Side-chain replacements in a minibinder against a peptidyl-prolyl cis-trans isomerase

The target is a eukaryotic peptidyl-prolyl cis-trans isomerase: MVNLTVFFDIAVDGEPLGRVSFELFADKAPKTENFHALSTGEKGFGYKGSCFHRIIPGFMCQGGDFTRHNGTGGKSIYGEKFDDENFILKHTGPGILSMANFFICTVKTEWLDGKHVVFGKVKEGVSIVEAMECFGSRNGRTSKKITIADCGQL

The starting design is an 81-residue minibinder: QNKLERAFDAGSVLLQLNDVAKDSGKPIVEDTNEVMREVSNRFDALPDDASDEEYAAIQVEVFMKYLPDVSREKIEAVVAQ

Modelled complex:
Amino acid sequence: MVNLTVFFDIAVDGEPLGRVSFELFADKAPKTENFHALSTGEKGFGYKGSCFHRIIPGFMCQGGDFTRHNGTGGKSIYGEKFDDENFILKHTGPGILSMANFFICTVKTEWLDGKHVVFGKVKEGVSIVEAMECFGSRNGRTSKKITIADCGQL
Amino acid sequence: QNKLERAFDAGSVLLQLNDVAKDSGKPIVEDTNEVMREVSNRFDALPDDASDEEYAAIQVEVFMKYLPDVSREKIEAVVAQ
């Protein structure tokens, strides 16, 4: 089985912060294929230029809403919504990448196990994710615009 | 889904209430997974068209259970924002 690696180049108010890379679990799950395709832009739309609209330190960073930019939008390669396919993998700790209008856990969120699919994890750039948290708040609003300036496959 | 967004909002409230308790020298919730599991399960049991008030009531009830040294008024205020 070959796992896919994708990257996000993160910017803070347009200034480069650094790169986060993700290992996507290549079990051919629809969520993995969706995140990969939206990272590469191969369908003509995706995450490039979009923001992390909700960042809660000690909890998670949430993004993926490239249509409305506030968590109410987004689009999958299969349509706006589709059901989770399985819950075999667990939310084991920081760096876990999980589901639609994706989020990156920055703490163990085991309460999500069985409710939302895990399809990847941070491979490199944990320190960049930690730096992103500095611009979040307990209510999730960001103090600066945190964007995916570029993204794709490695 | 809308229930996931509600759960993230509740997680935000829990962490804010922990900050309130900590700032007052009161006990905080150390095992946030336990509290969030209860909140999330209660949210999942609500119908898809449940009101903001129904989600708020669950949060107040659960957070009062786990943060008894934070006043109901303060919990309600943070939930309502």

Every structure and outcome here is a computed prediction, and none has been checked by experiment.

The first variant makes N33A and S40G in the binder's second helix, and predicted affinity is lower. Binder N33 hydrogen bonds to the backbone of target K108, E110 and W111, whereas alanine only rests against E110. Glycine gives up the serine's packing on target W111 and its hydrogen bond to K115. Either loss could be responsible, and the starting design remains the incumbent.

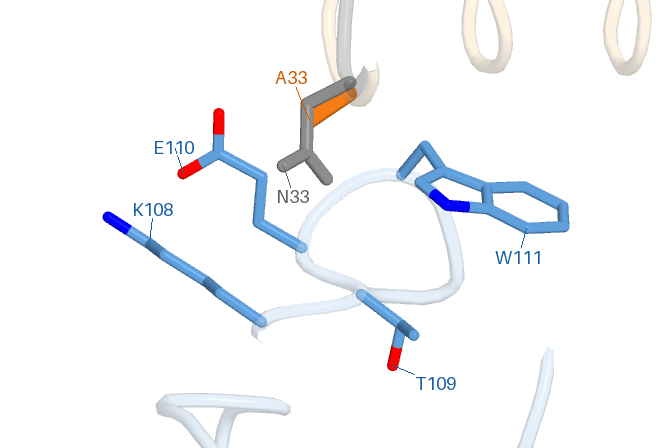
N33A is shown with the old side chain in gray, the new one in orange, and target K108, T109, E110 and W111 in blue. Throughout, dashed lines are the polar contacts of just the one model drawn; the text follows the consensus of the predictions, so the two can differ.

E5K, in the first helix, is predicted to be deleterious. The glutamate forms a salt bridge with target R54 and a hydrogen bond to target Q62. Lysine loses both and brings a positive charge close to the arginine, which probably outweighs a new contact between binder F8 and target L112.

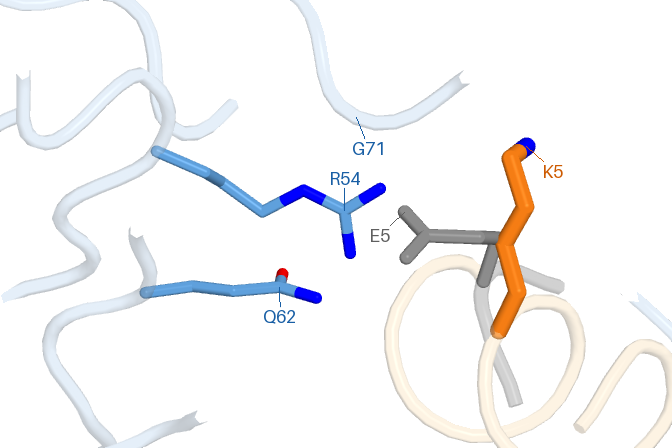
E5K is shown with target R54, Q62 and G71.

Pairing E5H with Q16Y gives a predicted loss. Histidine lies against target R54 and hydrogen bonds to it, but this mostly neutral ring replaces neither the salt bridge nor the bond to Q62. Farther along the helix, tyrosine only grazes target R138, where the glutamate packs, so both replacements may contribute.

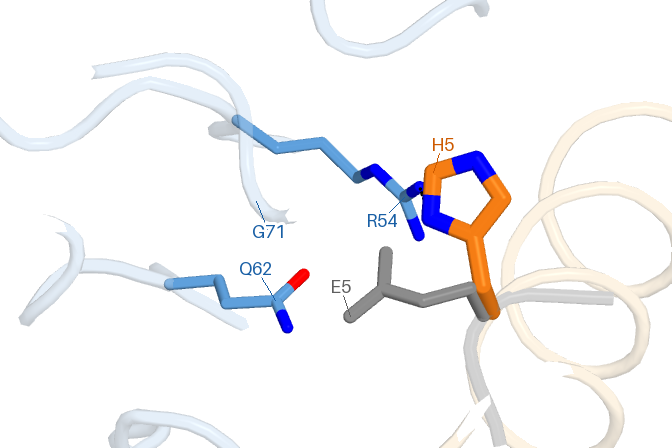
E5H appears beside target R54, Q62 and G71.

S12T with L15I is far inferior by the score. In the incumbent, S12 hydrogen bonds to the backbone of target R138, and L15 lies against target F59 and R138. The variant cannot be placed reliably on the target, so there are no new contacts to interpret. Both incoming residues branch at the beta carbon, which might crowd the interface or strain the helix.

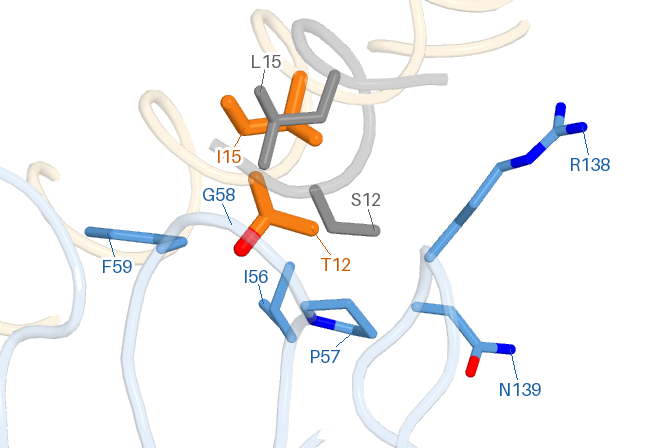
S12T and L15I are shown with target I56, F59, R138 and their neighbors.

E5L is expected to hurt. Leucine can form neither the salt bridge to target R54 nor the hydrogen bond to Q62, and it merely brushes those residues. Binder F8 also loses contact with target M60. A hydrocarbon side chain seems poorly matched to this polar spot.

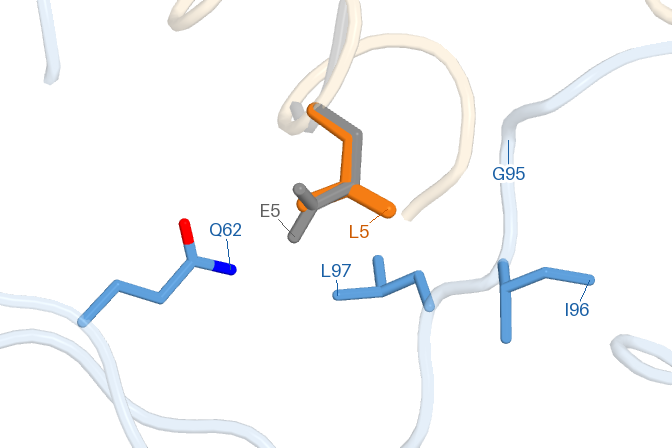
E5L is shown with the old binder overlaid on the new pose, along with target Q62, G95, I96 and L97.

S12G brings a predicted gain and becomes the incumbent. The serine's hydrogen bond to the backbone of target R138 goes, leaving glancing contact with target I56, F59 and R138. Binder F8 also loses its packing on target W111, as does binder L15 on target F59. These losses do not explain the gain, though the helix may sit more comfortably with no side chain here.

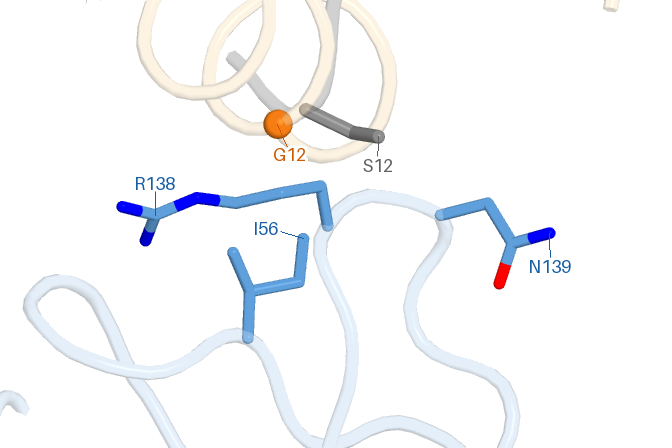
S12G is shown near target I56, R138 and N139.

The combination of E5N and G11F is predicted to be neutral and is not kept. Asparagine retains only faint contact with target R54 and Q62. Phenylalanine reaches target F59 and W111, where glycine hardly meets F59, and binder F8 gains packing on target W111 and L112. The added nonpolar contact may offset the missing salt bridge, but the effects are not separated.

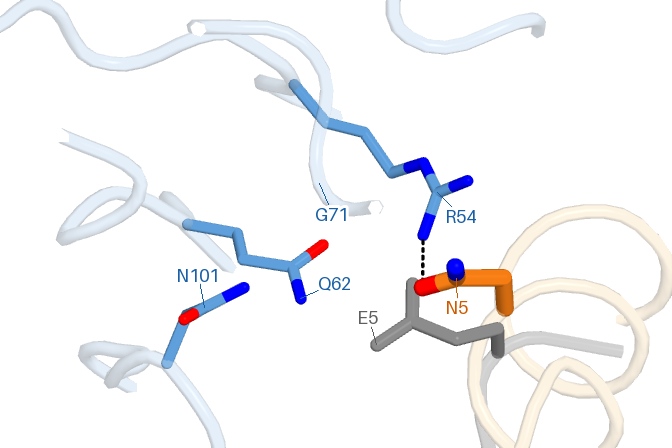
E5N appears with target R54, Q62, G71 and N101.

With E5D and F63Y, predicted affinity is higher, and both are carried forward. Aspartate keeps the salt bridge to target R54 and the hydrogen bond to Q62, and it also packs against the arginine. Binder position 63, in the third helix, has no persistent target contact with either ring. The shorter acid is the more visible explanation, although an indirect effect of the tyrosine cannot be excluded.

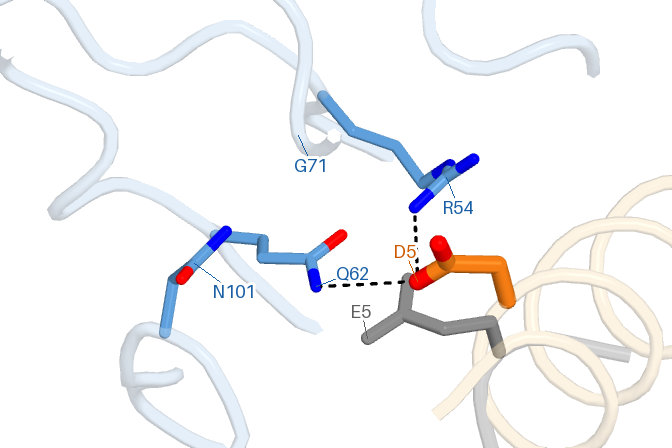
E5D is shown beside target R54, Q62, G71 and N101.

D5E together with L15R produces a large predicted loss. The restored glutamate makes the same contacts as the aspartate. Arginine at binder position 15 abandons the leucine's packing on target R138, lying instead on target F59 and hydrogen bonding to the backbone of G58. A positive charge near R138 may be unfavorable, but the reversal at position 5 could share the blame.

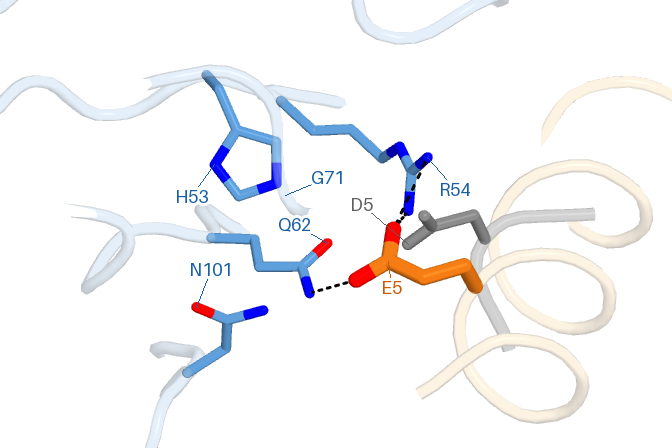
D5E is shown among target H53, R54, Q62, G71 and N101.

The variant carrying G11M and R37K is superior by the score and takes over as the incumbent. Methionine packs against target F59 and W111, aromatic surfaces that suit its flexible, nonpolar chain. Binder R37, which starts out paired with target E110, by now only skims E110 and W111, and lysine settles against both. Binder F8 gains target L112, while binder D5 loses its bond to target Q62. Better packing around W111 plausibly helps, with neither replacement tested alone.

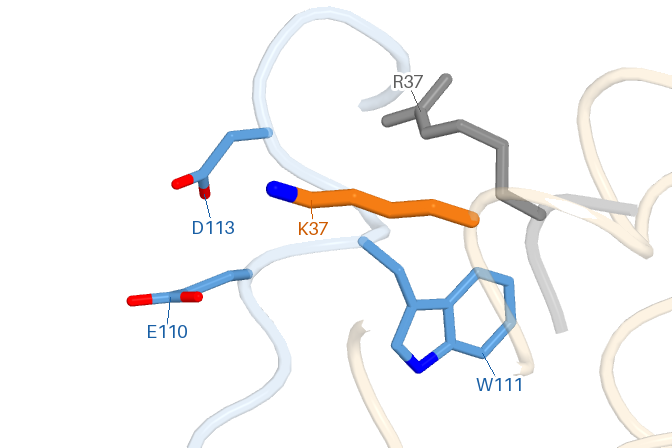
R37K appears with target E110, W111 and D113.

L4M plus D19F is predicted to be deleterious. Methionine sits on target H116 much as leucine does. Phenylalanine, however, removes the salt bridge from binder D19 to target R138 and finds no lasting contact of its own, and binder L15 comes away from R138 too. The weakened hold on that arginine is the likelier cause.

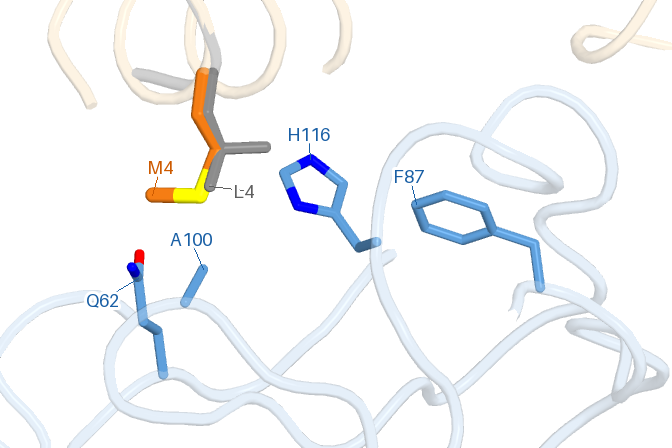
L4M is shown with target Q62, F87, A100 and H116.

E30R and S40D leave predicted affinity about the same, so the incumbent stands. Binder position 30 is in a loop and makes no sustained target contact before or after. At position 40, aspartate stays against target W111 and turns the serine's hydrogen bond to target K115 into a salt bridge. Binder D44 already pairs with that lysine, so another acid may add little.

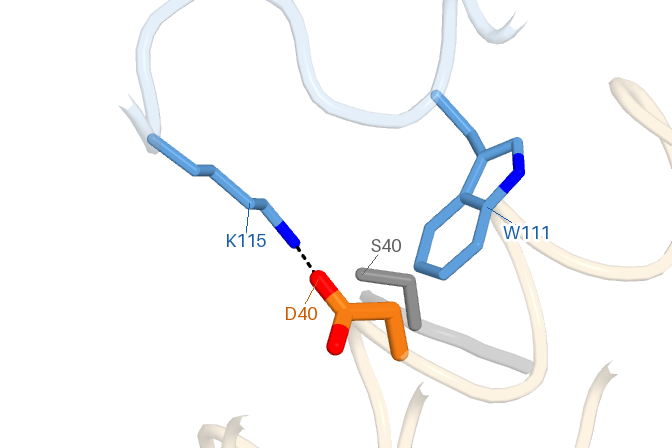
S40D is shown beside target W111 and K115.

Predicted affinity is much lower with G12M and K37R. Methionine presses against target I56, R138 and N139, where glycine makes little contact, and arginine trades the lysine's packing for a salt bridge to target E110. Elsewhere, binder D5 loses its salt bridge to target R54, binder F8 its packing on target W111, and binder S40 its hydrogen bond to target K115. Such scattered losses suggest that bulk at position 12 shifts the binder, though K37R may also contribute.

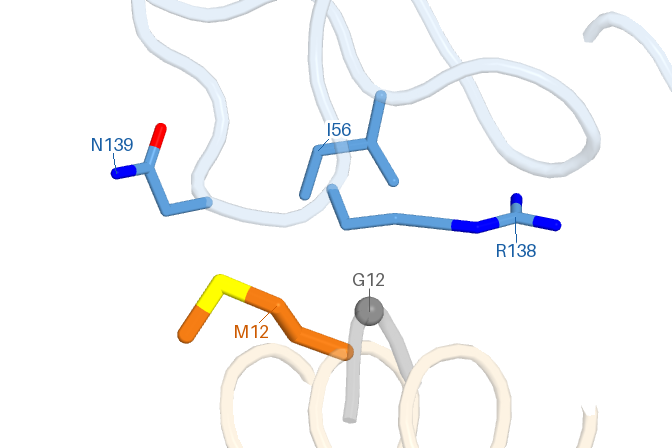
G12M appears near target I56, R138 and N139.

F8M with D19Y is expected to hurt badly. Binder F8 occupies a pocket lined by target R54, F59, M60, Q62, F103, W111 and L112, and methionine no longer reaches R54, W111 or L112. Tyrosine forfeits the salt bridge to target R138, and binder L15 again loses that residue. New contacts to R138 from binder Q16 and Q81 apparently do not compensate.

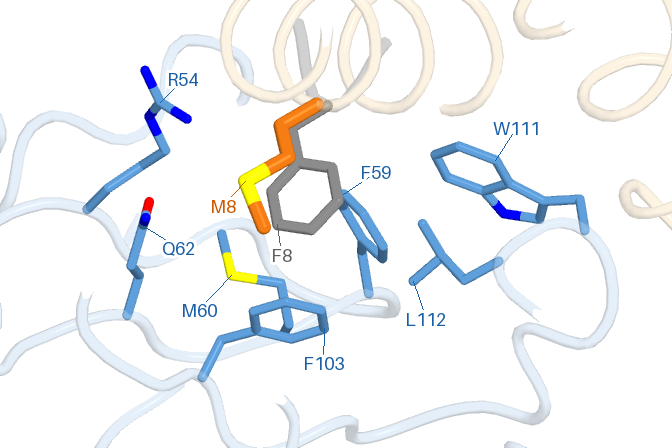
F8M is shown among target R54, F59, M60, Q62, F103, W111 and L112.

L4S and Q16E together are neutral by the score, and neither is retained. Serine swaps the leucine's packing on target H116 for a hydrogen bond, while glutamate lies against target R138 as glutamine does, without forming a salt bridge. Binder N33 gains a hydrogen bond to target E110 but lets go of K108 and T109, and binder F8 loses target W111. The exchanges seem roughly to balance.

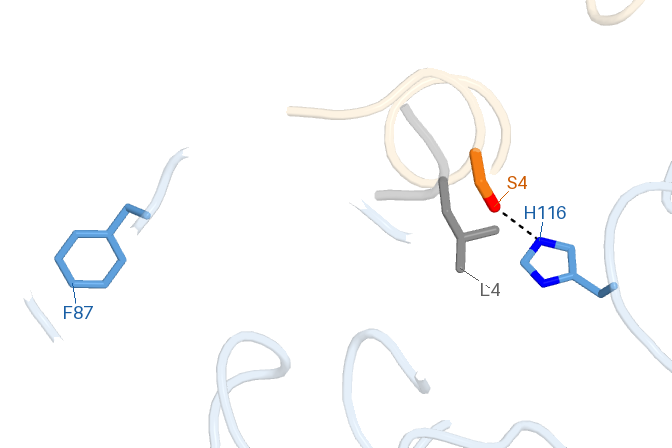
L4S is shown with target F87 and H116.

Introducing L4F and F8W results in a predicted loss. Phenylalanine at position 4 keeps the contact with target H116. Tryptophan reaches target A100 but gives up W111 and L112, and binder N41 loses its hydrogen bond to target K115. The larger ring may fit the pocket less well, although its effect is not isolated from L4F.

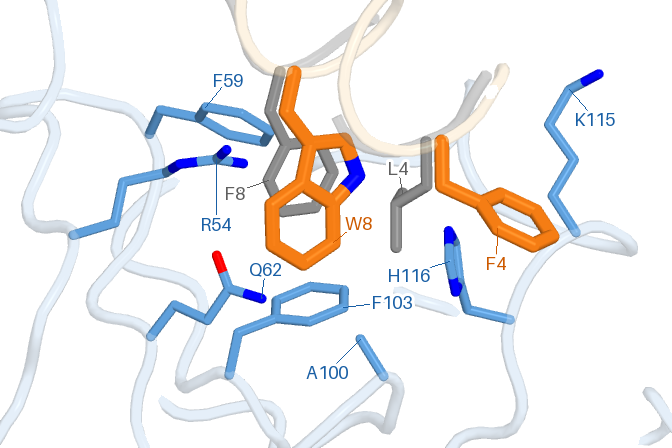
L4F and F8W appear with target R54, F59, Q62, A100, F103, K115 and H116.

K3L with Q16H is predicted to be neutral, and the incumbent is unchanged. Neither lysine nor leucine at binder position 3 engages the target consistently, and histidine takes over the glutamine's packing on target R138. The interface is much as before, which fits the outcome.

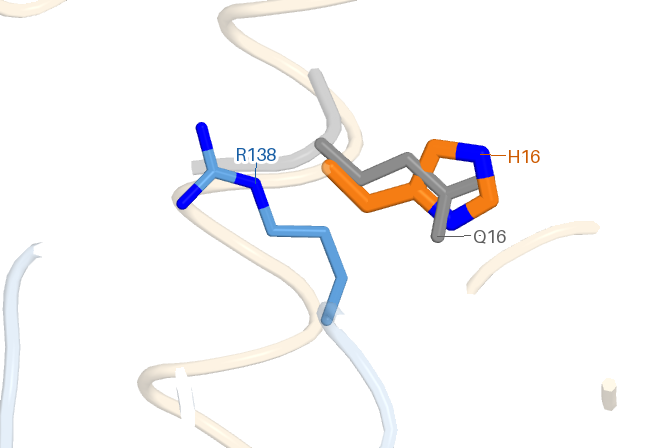
Q16H is shown next to target R138.

The best design overall carries E5D, G11M, S12G, R37K and F63Y. It is far superior to the start by the score, and its interface is modelled with confidence. Its sequence is: QNKLDRAFDAMGVLLQLNDVAKDSGKPIVEDTNEVMKEVSNRFDALPDDASDEEYAAIQVEVYMKYLPDVSREKIEAVVAQ

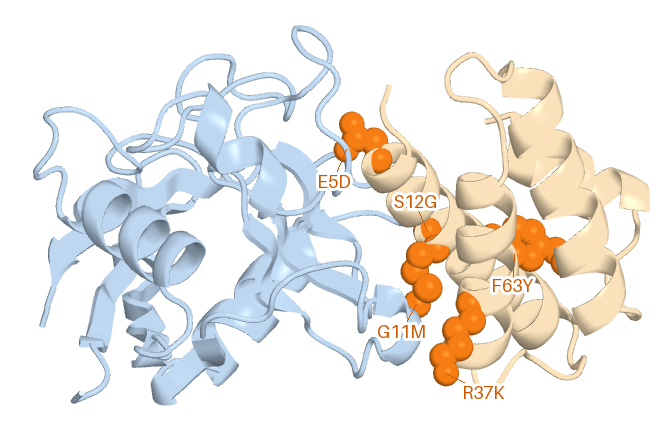
The whole final complex is shown with the target in pale blue, the binder in pale orange, and the side chains that differ from the start as orange spheres.

Against this target, the predictions favor a first helix with a nonpolar center flanked by acids. Phenylalanine at binder position 8 fills the pocket around target F59, M60 and F103, and methionine at 11 extends the packing over target F59 and W111. Binder D5 and D9 pair with target R54, while binder D19 pairs with target R138, supported by leucine at 15. Glycine is the preferred residue among those tried at 12. On the second helix, the favored design uses N33 to bond to the target backbone around K108 to W111, M36 and K37 to pack on target W111, and polar S40, N41 and D44 to engage target K115. Binder positions 3, 4, 16 and 30 appear to tolerate some change.

The predictions argue against a positive or nonpolar side chain at binder position 5. With less certainty, because the replacements come in pairs, they also disfavor methionine or tryptophan at 8, added bulk at 12, isoleucine or arginine at 15, an aromatic ring in place of the acid at 19, and removal of the hydrogen-bonding side chains at 33 and 40.